How does a nanobody grip a surface that mixes negative charge, backbone groups and greasy side chains? The site on this CUB domain-containing protein from Branchiostoma floridae has acidic loops beside a strand bearing leucine, arginine and phenylalanine, and any polar group buried there needs a partner to replace the water it loses. Nothing here is measured: structures and outcomes alike are computed.

Target sequence: MATNGTITSGDHGWRNYSSDSLCSWTIEAPSGMAVSLTFLTFDLADDGDCLSDYVAVYDGSSQSSVLLGRFCEGNPGVVNSTGNLMHVTFVSNSSLEAAGFRATFRC

Starting nanobody: EVQLVESGGGLVQAGGSLGLSCSASGLTSSIQTMGWYRQAPGKQREFVARISRMGRTKYADTVKGRFTISRDNAKNTVYLQMNSLKPEDTAVYYCSSRTYTLEDYWGQGTLVTVSS

Folding the sequences together gives this model.
């Protein structure tokens, strides 16, 4: 388990992310600590409904955990877990693409 | 929880204009998207317009060019300016909101009647 790190949509920067992507990460902090996820950049090709392209953050180990937020526009800023687990998914289901996202986490 | 209250409905002649507003209260920082739906008698509720916190808009094809949605984040209020109204725009208009956790909230609706 790491105390800090980075997650990204992949080709962030010069290229837009690929359509039809599904990526996931589970972040585990030491027992008794929470996870703080900070979005450094965030640019998804979505119309604001978060149905096609989105990043979802869950308070726990999987998509079955409590949803902390589903984000598709504007930088979400900081998202915090309540326990030592946070699960993040990136979904791209549309034919439109954008620069993607880059986030750091720390415990 | 979020509470939504619409205002501005009424009777207007075809070709006229009417502005609707909807104020949100409660846990308003959780709101991502606000919008409007409408339901005419005997029909299913249909999407009219929506606007995100960052100002991205979407309109139904049937209202594009005639209706304008706008939002004041400081007042937690969404507006719908309806121009060039037609009798087929007659409906109960519902304010809606969706939170970042995908919870949907609805107002009680406001009636708009467009007479020919």

Numbering runs sequentially along each chain, without an antibody scheme. At the start, the binder's CDR2 faces the target's D46, D49, E73 and G74, while CDR3 lies against L67, R70 and F71.

## Trial 1

M54L replaces a CDR2 methionine that rests on the target's E73 and G74 and hydrogen-bonds to E73 through its backbone. Following M54L, the target is predicted to be bound about as well as by the starting design, which remains the running best. Leucine keeps the E73 contacts but loses G74, and the binder's T101 leaves L67. Apparently neither loss matters much.

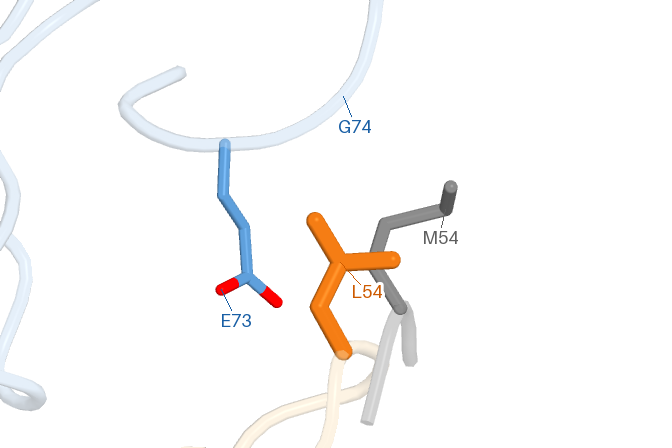
M54L beside target E73 and G74, with the old side chain gray, the new one orange and target residues blue. The close-ups each come from a single predicted structure, whose polar contacts are dashed; the text counts only contacts that most of the models share.

## Trial 2

Q32H changes a CDR1 glutamine that only grazes the target's C50, R70, C72 and E73, and R53H a CDR2 arginine whose backbone bonds to E73. The modelled interaction suffers, and the pair is dropped. No reliable pose emerges. Removing a positive charge near an acidic loop may contribute, but the changes cannot be separated here.

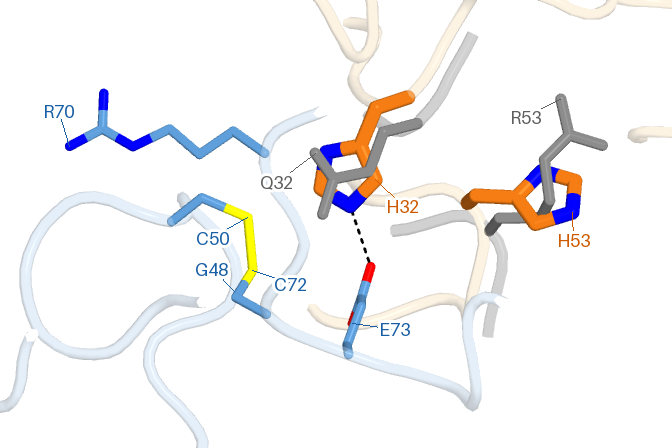
Q32H and R53H with target C50, R70, C72 and E73.

## Trial 3

M54L returns with R56K, at a CDR2 arginine that bonds to the target's D46 backbone and forms a salt bridge with E73. Once both are in the sequence, predicted affinity is higher, and this becomes the running best.

K56 keeps the backbone bond, moves its salt bridge to D46 and lies against D47. L54 retains only its packing on E73, and the binder's R50 gains a bond to the D47 backbone. Since M54L alone is neutral, lysine is the likelier cause, perhaps because its compact charged tip suits this acidic loop.

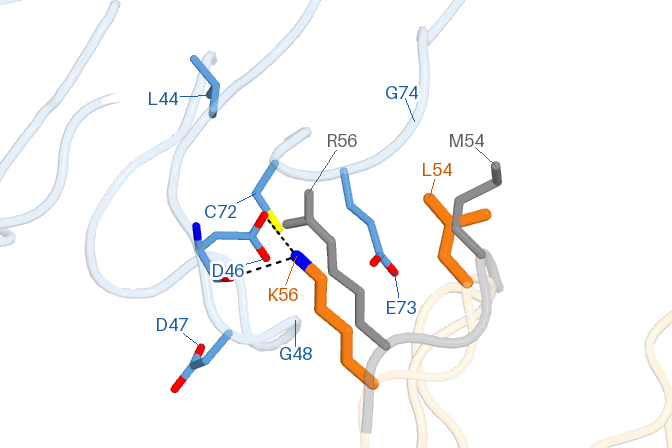
R56K and M54L with target D46, D47, E73 and G74.

## Trial 4

Q32E and Y100E come next. The binder's Q32 now hydrogen-bonds to the target's E73 and G48 backbone, while Y100 in CDR3 rests on F71 and pairs backbone to backbone with R70. This variant is predicted to bind far worse and is discarded. Its pose is uncertain, but added negative charge near E73 and the loss of a ring against F71 are both plausible costs.

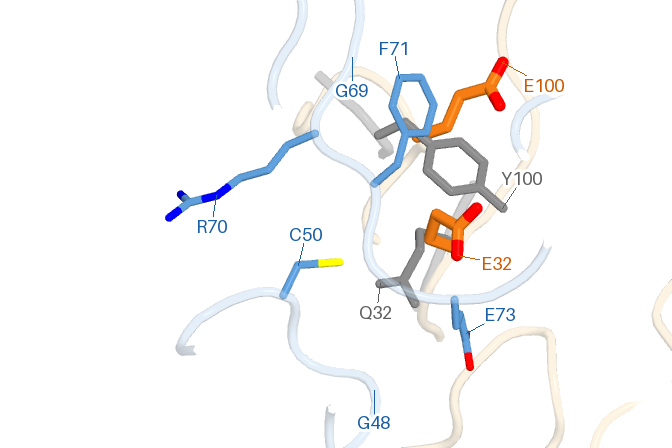
Q32E and Y100E laid onto the earlier design's pose, with target G48, R70, F71 and E73.

## Trial 5

L54S shrinks the leucine lying on the target's E73, and K56R restores arginine where lysine engages D46 and D47. It would seem that the pair leaves predicted affinity lower, so the running best stands. There is no trustworthy pose to inspect. The reversion may undo the gain of trial 3, and serine offers less surface for packing.

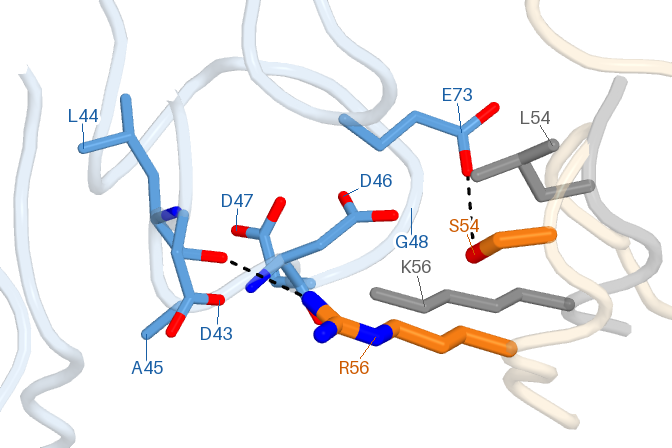
K56R and L54S with target D46, D47 and E73.

## Trial 6

S52Y and R53Y place two tyrosines in CDR2, where S52 touches the target's G48 and bonds to E73, and the R53 backbone also bonds to E73. Introduced into this binder, they are a large predicted setback and are not kept. The model settles on no clear pose. A ring may be too bulky for serine's space, and a positive charge is lost too.

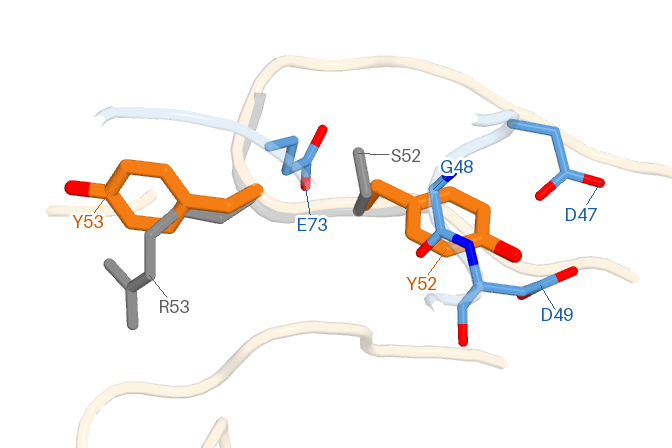
S52Y and R53Y laid onto the earlier design's pose, with target G48, D49 and E73.

## Trial 7

Q32Y replaces the amide bonding to the target's G48 and E73, while Y100F removes the hydroxyl from the ring on F71. Following these changes, the target is expected to be bound worse than by the running best, which stays. With no dependable pose, the cause is open: tyrosine may crowd position 32, or the missing hydroxyl may matter.

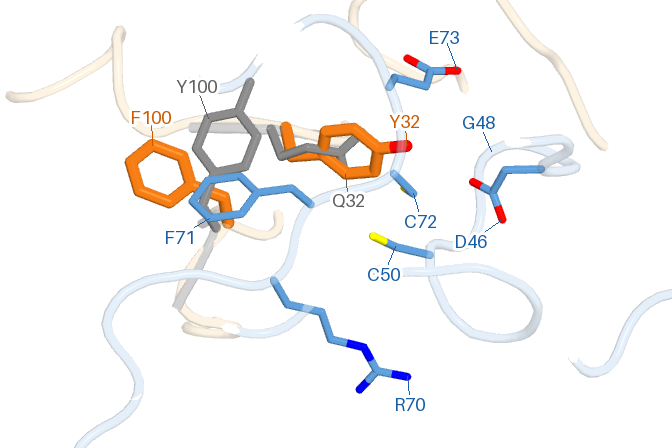
Q32Y and Y100F with target G48, R70, F71 and E73.

## Trial 8

Q32M and S52N alter two binder residues that both contact the target's G48 and hydrogen-bond to E73. The computed interaction suffers badly, and both are dropped. The pose is unresolved. Methionine cannot donate glutamine's hydrogen bonds, and asparagine may fit poorly in serine's place.

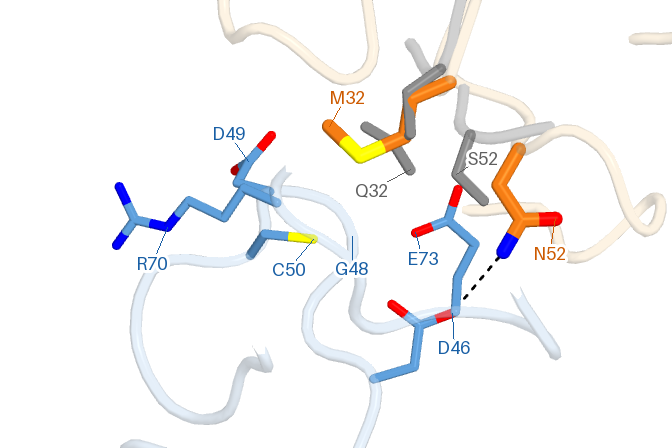
Q32M and S52N with target G48, C50 and E73.

## Trial 9

L54R puts a charge where leucine lies on the target's E73, and T101F enlarges a CDR3 threonine touching L68. With both in the sequence, predicted affinity is far lower, so neither is kept. No firm pose is available to explain it. Either large side chain might clash, and positive charge near E73 is evidently no guarantee.

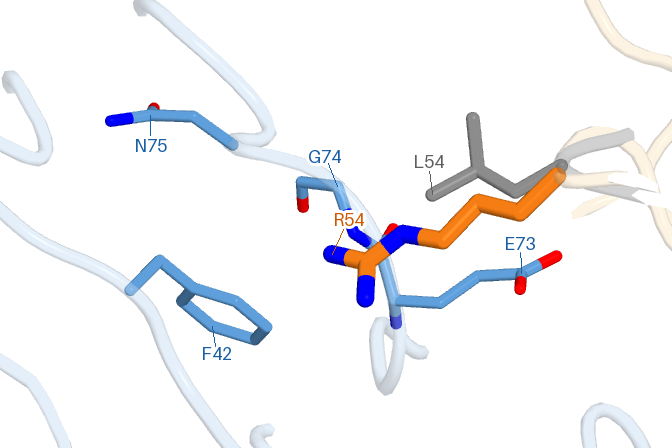
L54R laid onto the earlier design's pose, with target E73, G74 and N75.

## Trial 10

Q32H is paired with T33N in CDR1, where Q32 bonds to the target's G48 and E73 and T33 merely brushes G48. This variant is predicted to bind better and becomes the running best.

H32 bonds to E73 and packs against it, while N33 takes over the bond to the G48 backbone. Dividing the work may give each residue better geometry. The contrast with trial 2 suggests that R53H was the problem there, or that histidine needs this different sequence around it.

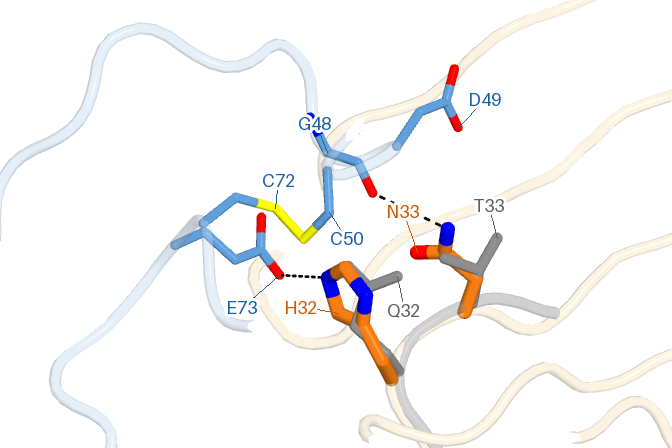
Q32H and T33N with target G48, C50 and E73.

## Trial 11

H32D replaces the histidine engaging the target's E73, and Y100W enlarges the ring on F71. The pair appears to leave predicted affinity far lower and is discarded. W100 keeps tyrosine's contacts, and the binder's R98 gains a bond to the D49 backbone, but D32 sits close to the like-charged E73. Repulsion is the likely cost, consistent with trial 4, although tryptophan is not cleared.

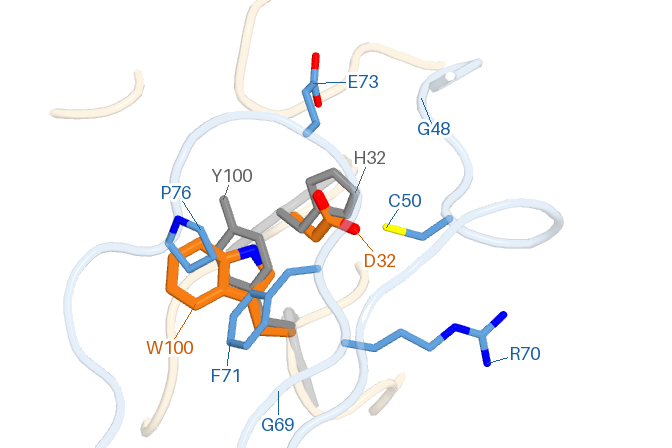
Y100W and H32D with target R70, F71 and E73.

## Trial 12

L102N changes a CDR3 leucine lying against the target's L67 and R70. Introduced alone, it is a large setback for predicted binding and is not carried forward. No convincing pose results. Asparagine is similar in size but polar, which suggests that this position needs a hydrophobic surface.

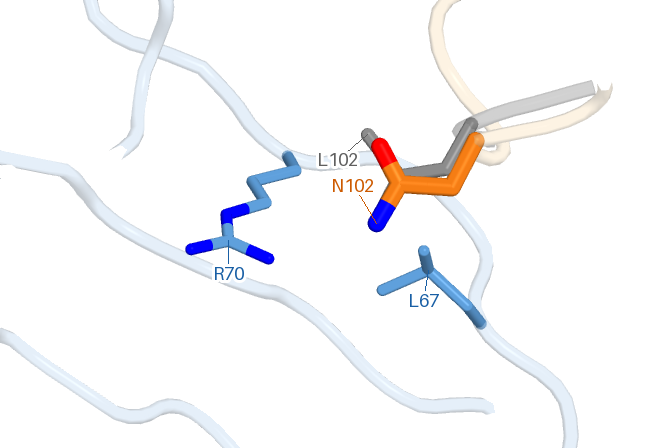
L102N with target L67 and R70.

## Trial 13

R53K and L54N change neighbours whose backbones both currently bond to the target's E73, with L54 also packing on it. Following these changes, the target is predicted to be bound worse, and the running best stands. K53 and N54 preserve the same contacts, so the contacts do not explain the decline.

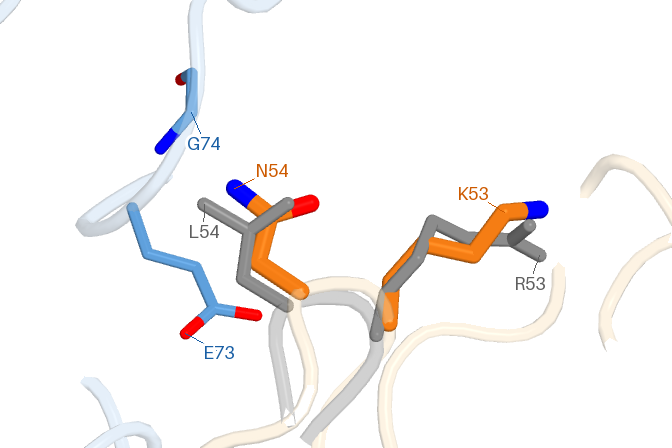
L54N and R53K with target E73 and G74.

## Trial 14

S52T adds a methyl group to the CDR2 serine that bonds to the target's E73. The modelled interaction benefits, giving a new running best. T52 keeps the hydrogen bond and packs against G48 and E73, although the binder's R53 loses its backbone bond to E73 and K56 leaves D47. The methyl probably fills a small gap while the hydroxyl keeps its partner.

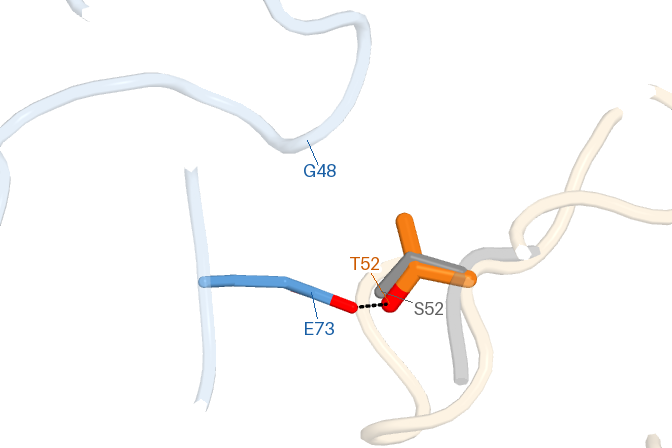
S52T with target G48 and E73.

## Trial 15

T101Q and L102F change CDR3, where T101 touches the target's L67 and L68, and L102 touches L67 and R70. Once both are in place, predicted affinity is higher, and they join the running best.

Q101 hydrogen-bonds to the L68 backbone, while F102 trades L67 for C50 and L51 and stays on R70. The ring plausibly covers more hydrophobic surface, in keeping with trial 12, but neither change is tested alone.

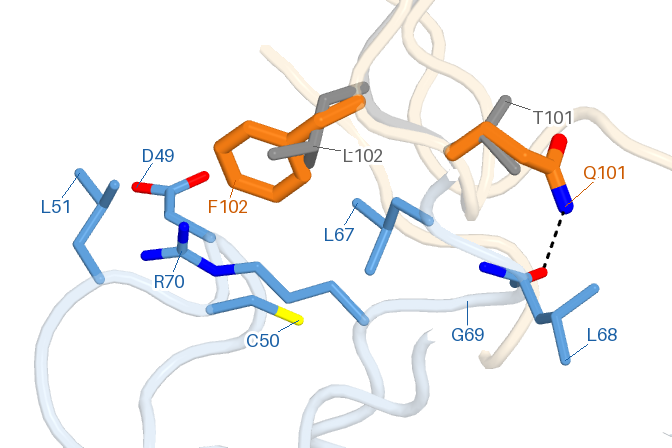
L102F and T101Q with target C50, L51, L68 and R70.

## Trial 16

Y100Q replaces the binder tyrosine that rests on the target's F71 and pairs with the R70 backbone. This variant is predicted to bind far worse and is dropped. Q100 keeps both contacts, but the binder's H32 loses its bond to E73 and shifts toward G48 and C50. An amide may cover F71 less well than a ring, and tyrosine may also help position H32.

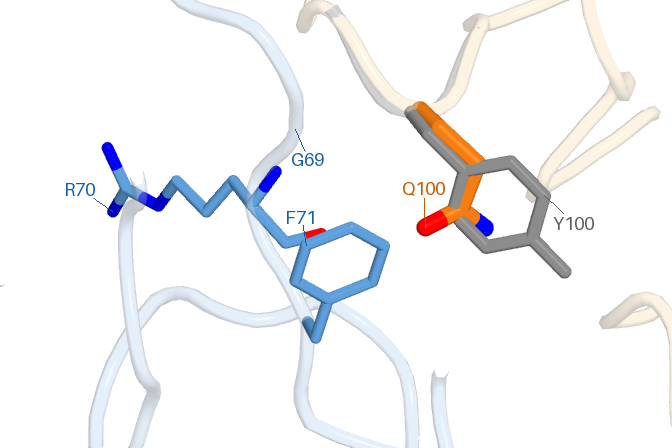
Y100Q with target G69, R70 and F71.

## The resulting design

The overall best is the trial 15 design, carrying Q32H, T33N, S52T, M54L, R56K, T101Q and L102F. It is predicted to bind far better than the start, with a confidently modelled interface.

Final sequence: EVQLVESGGGLVQAGGSLGLSCSASGLTSSIHNMGWYRQAPGKQREFVARITRLGKTKYADTVKGRFTISRDNAKNTVYLQMNSLKPEDTAVYYCSSRTYQFEDYWGQGTLVTVSS

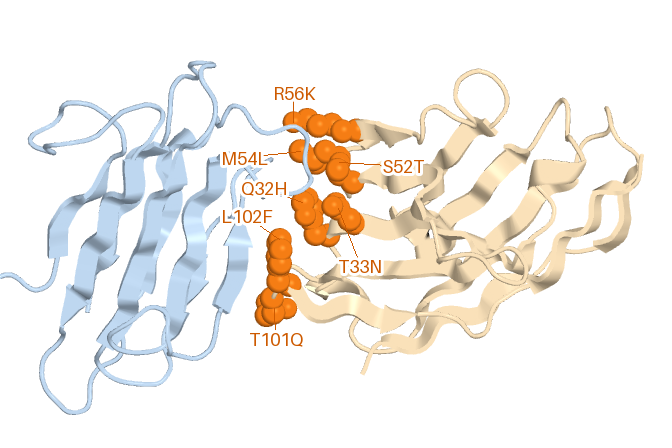
The final complex, with the target pale blue, the binder pale orange and side chains that differ from the start as orange spheres.

## What this target wants

The predictions favor surrounding the target's E73 with hydrogen-bond donors and close packing: histidine at binder position 32, threonine at 52 and leucine at 54, where methionine does about as well when compared directly. Asparagine at 33 supplies a donor for the G48 backbone. Positive side chains answer the acidic loops, with binder R50 and K58 pairing with D47 and D49, and K56 with E73 in the final model.

In CDR3, they favor tyrosine at 100 against the target's F71, with its backbone paired to R70, glutamine at 101 reaching the L68 backbone, and a hydrophobic residue at 102, here phenylalanine on C50, L51 and R70.

The clearest things to avoid are glutamine at 100 and asparagine at 102, each a large predicted loss on its own. Evidence from paired changes also argues against acids at 32, side chains larger than threonine at 52, polar or charged residues at 54, and replacing R53.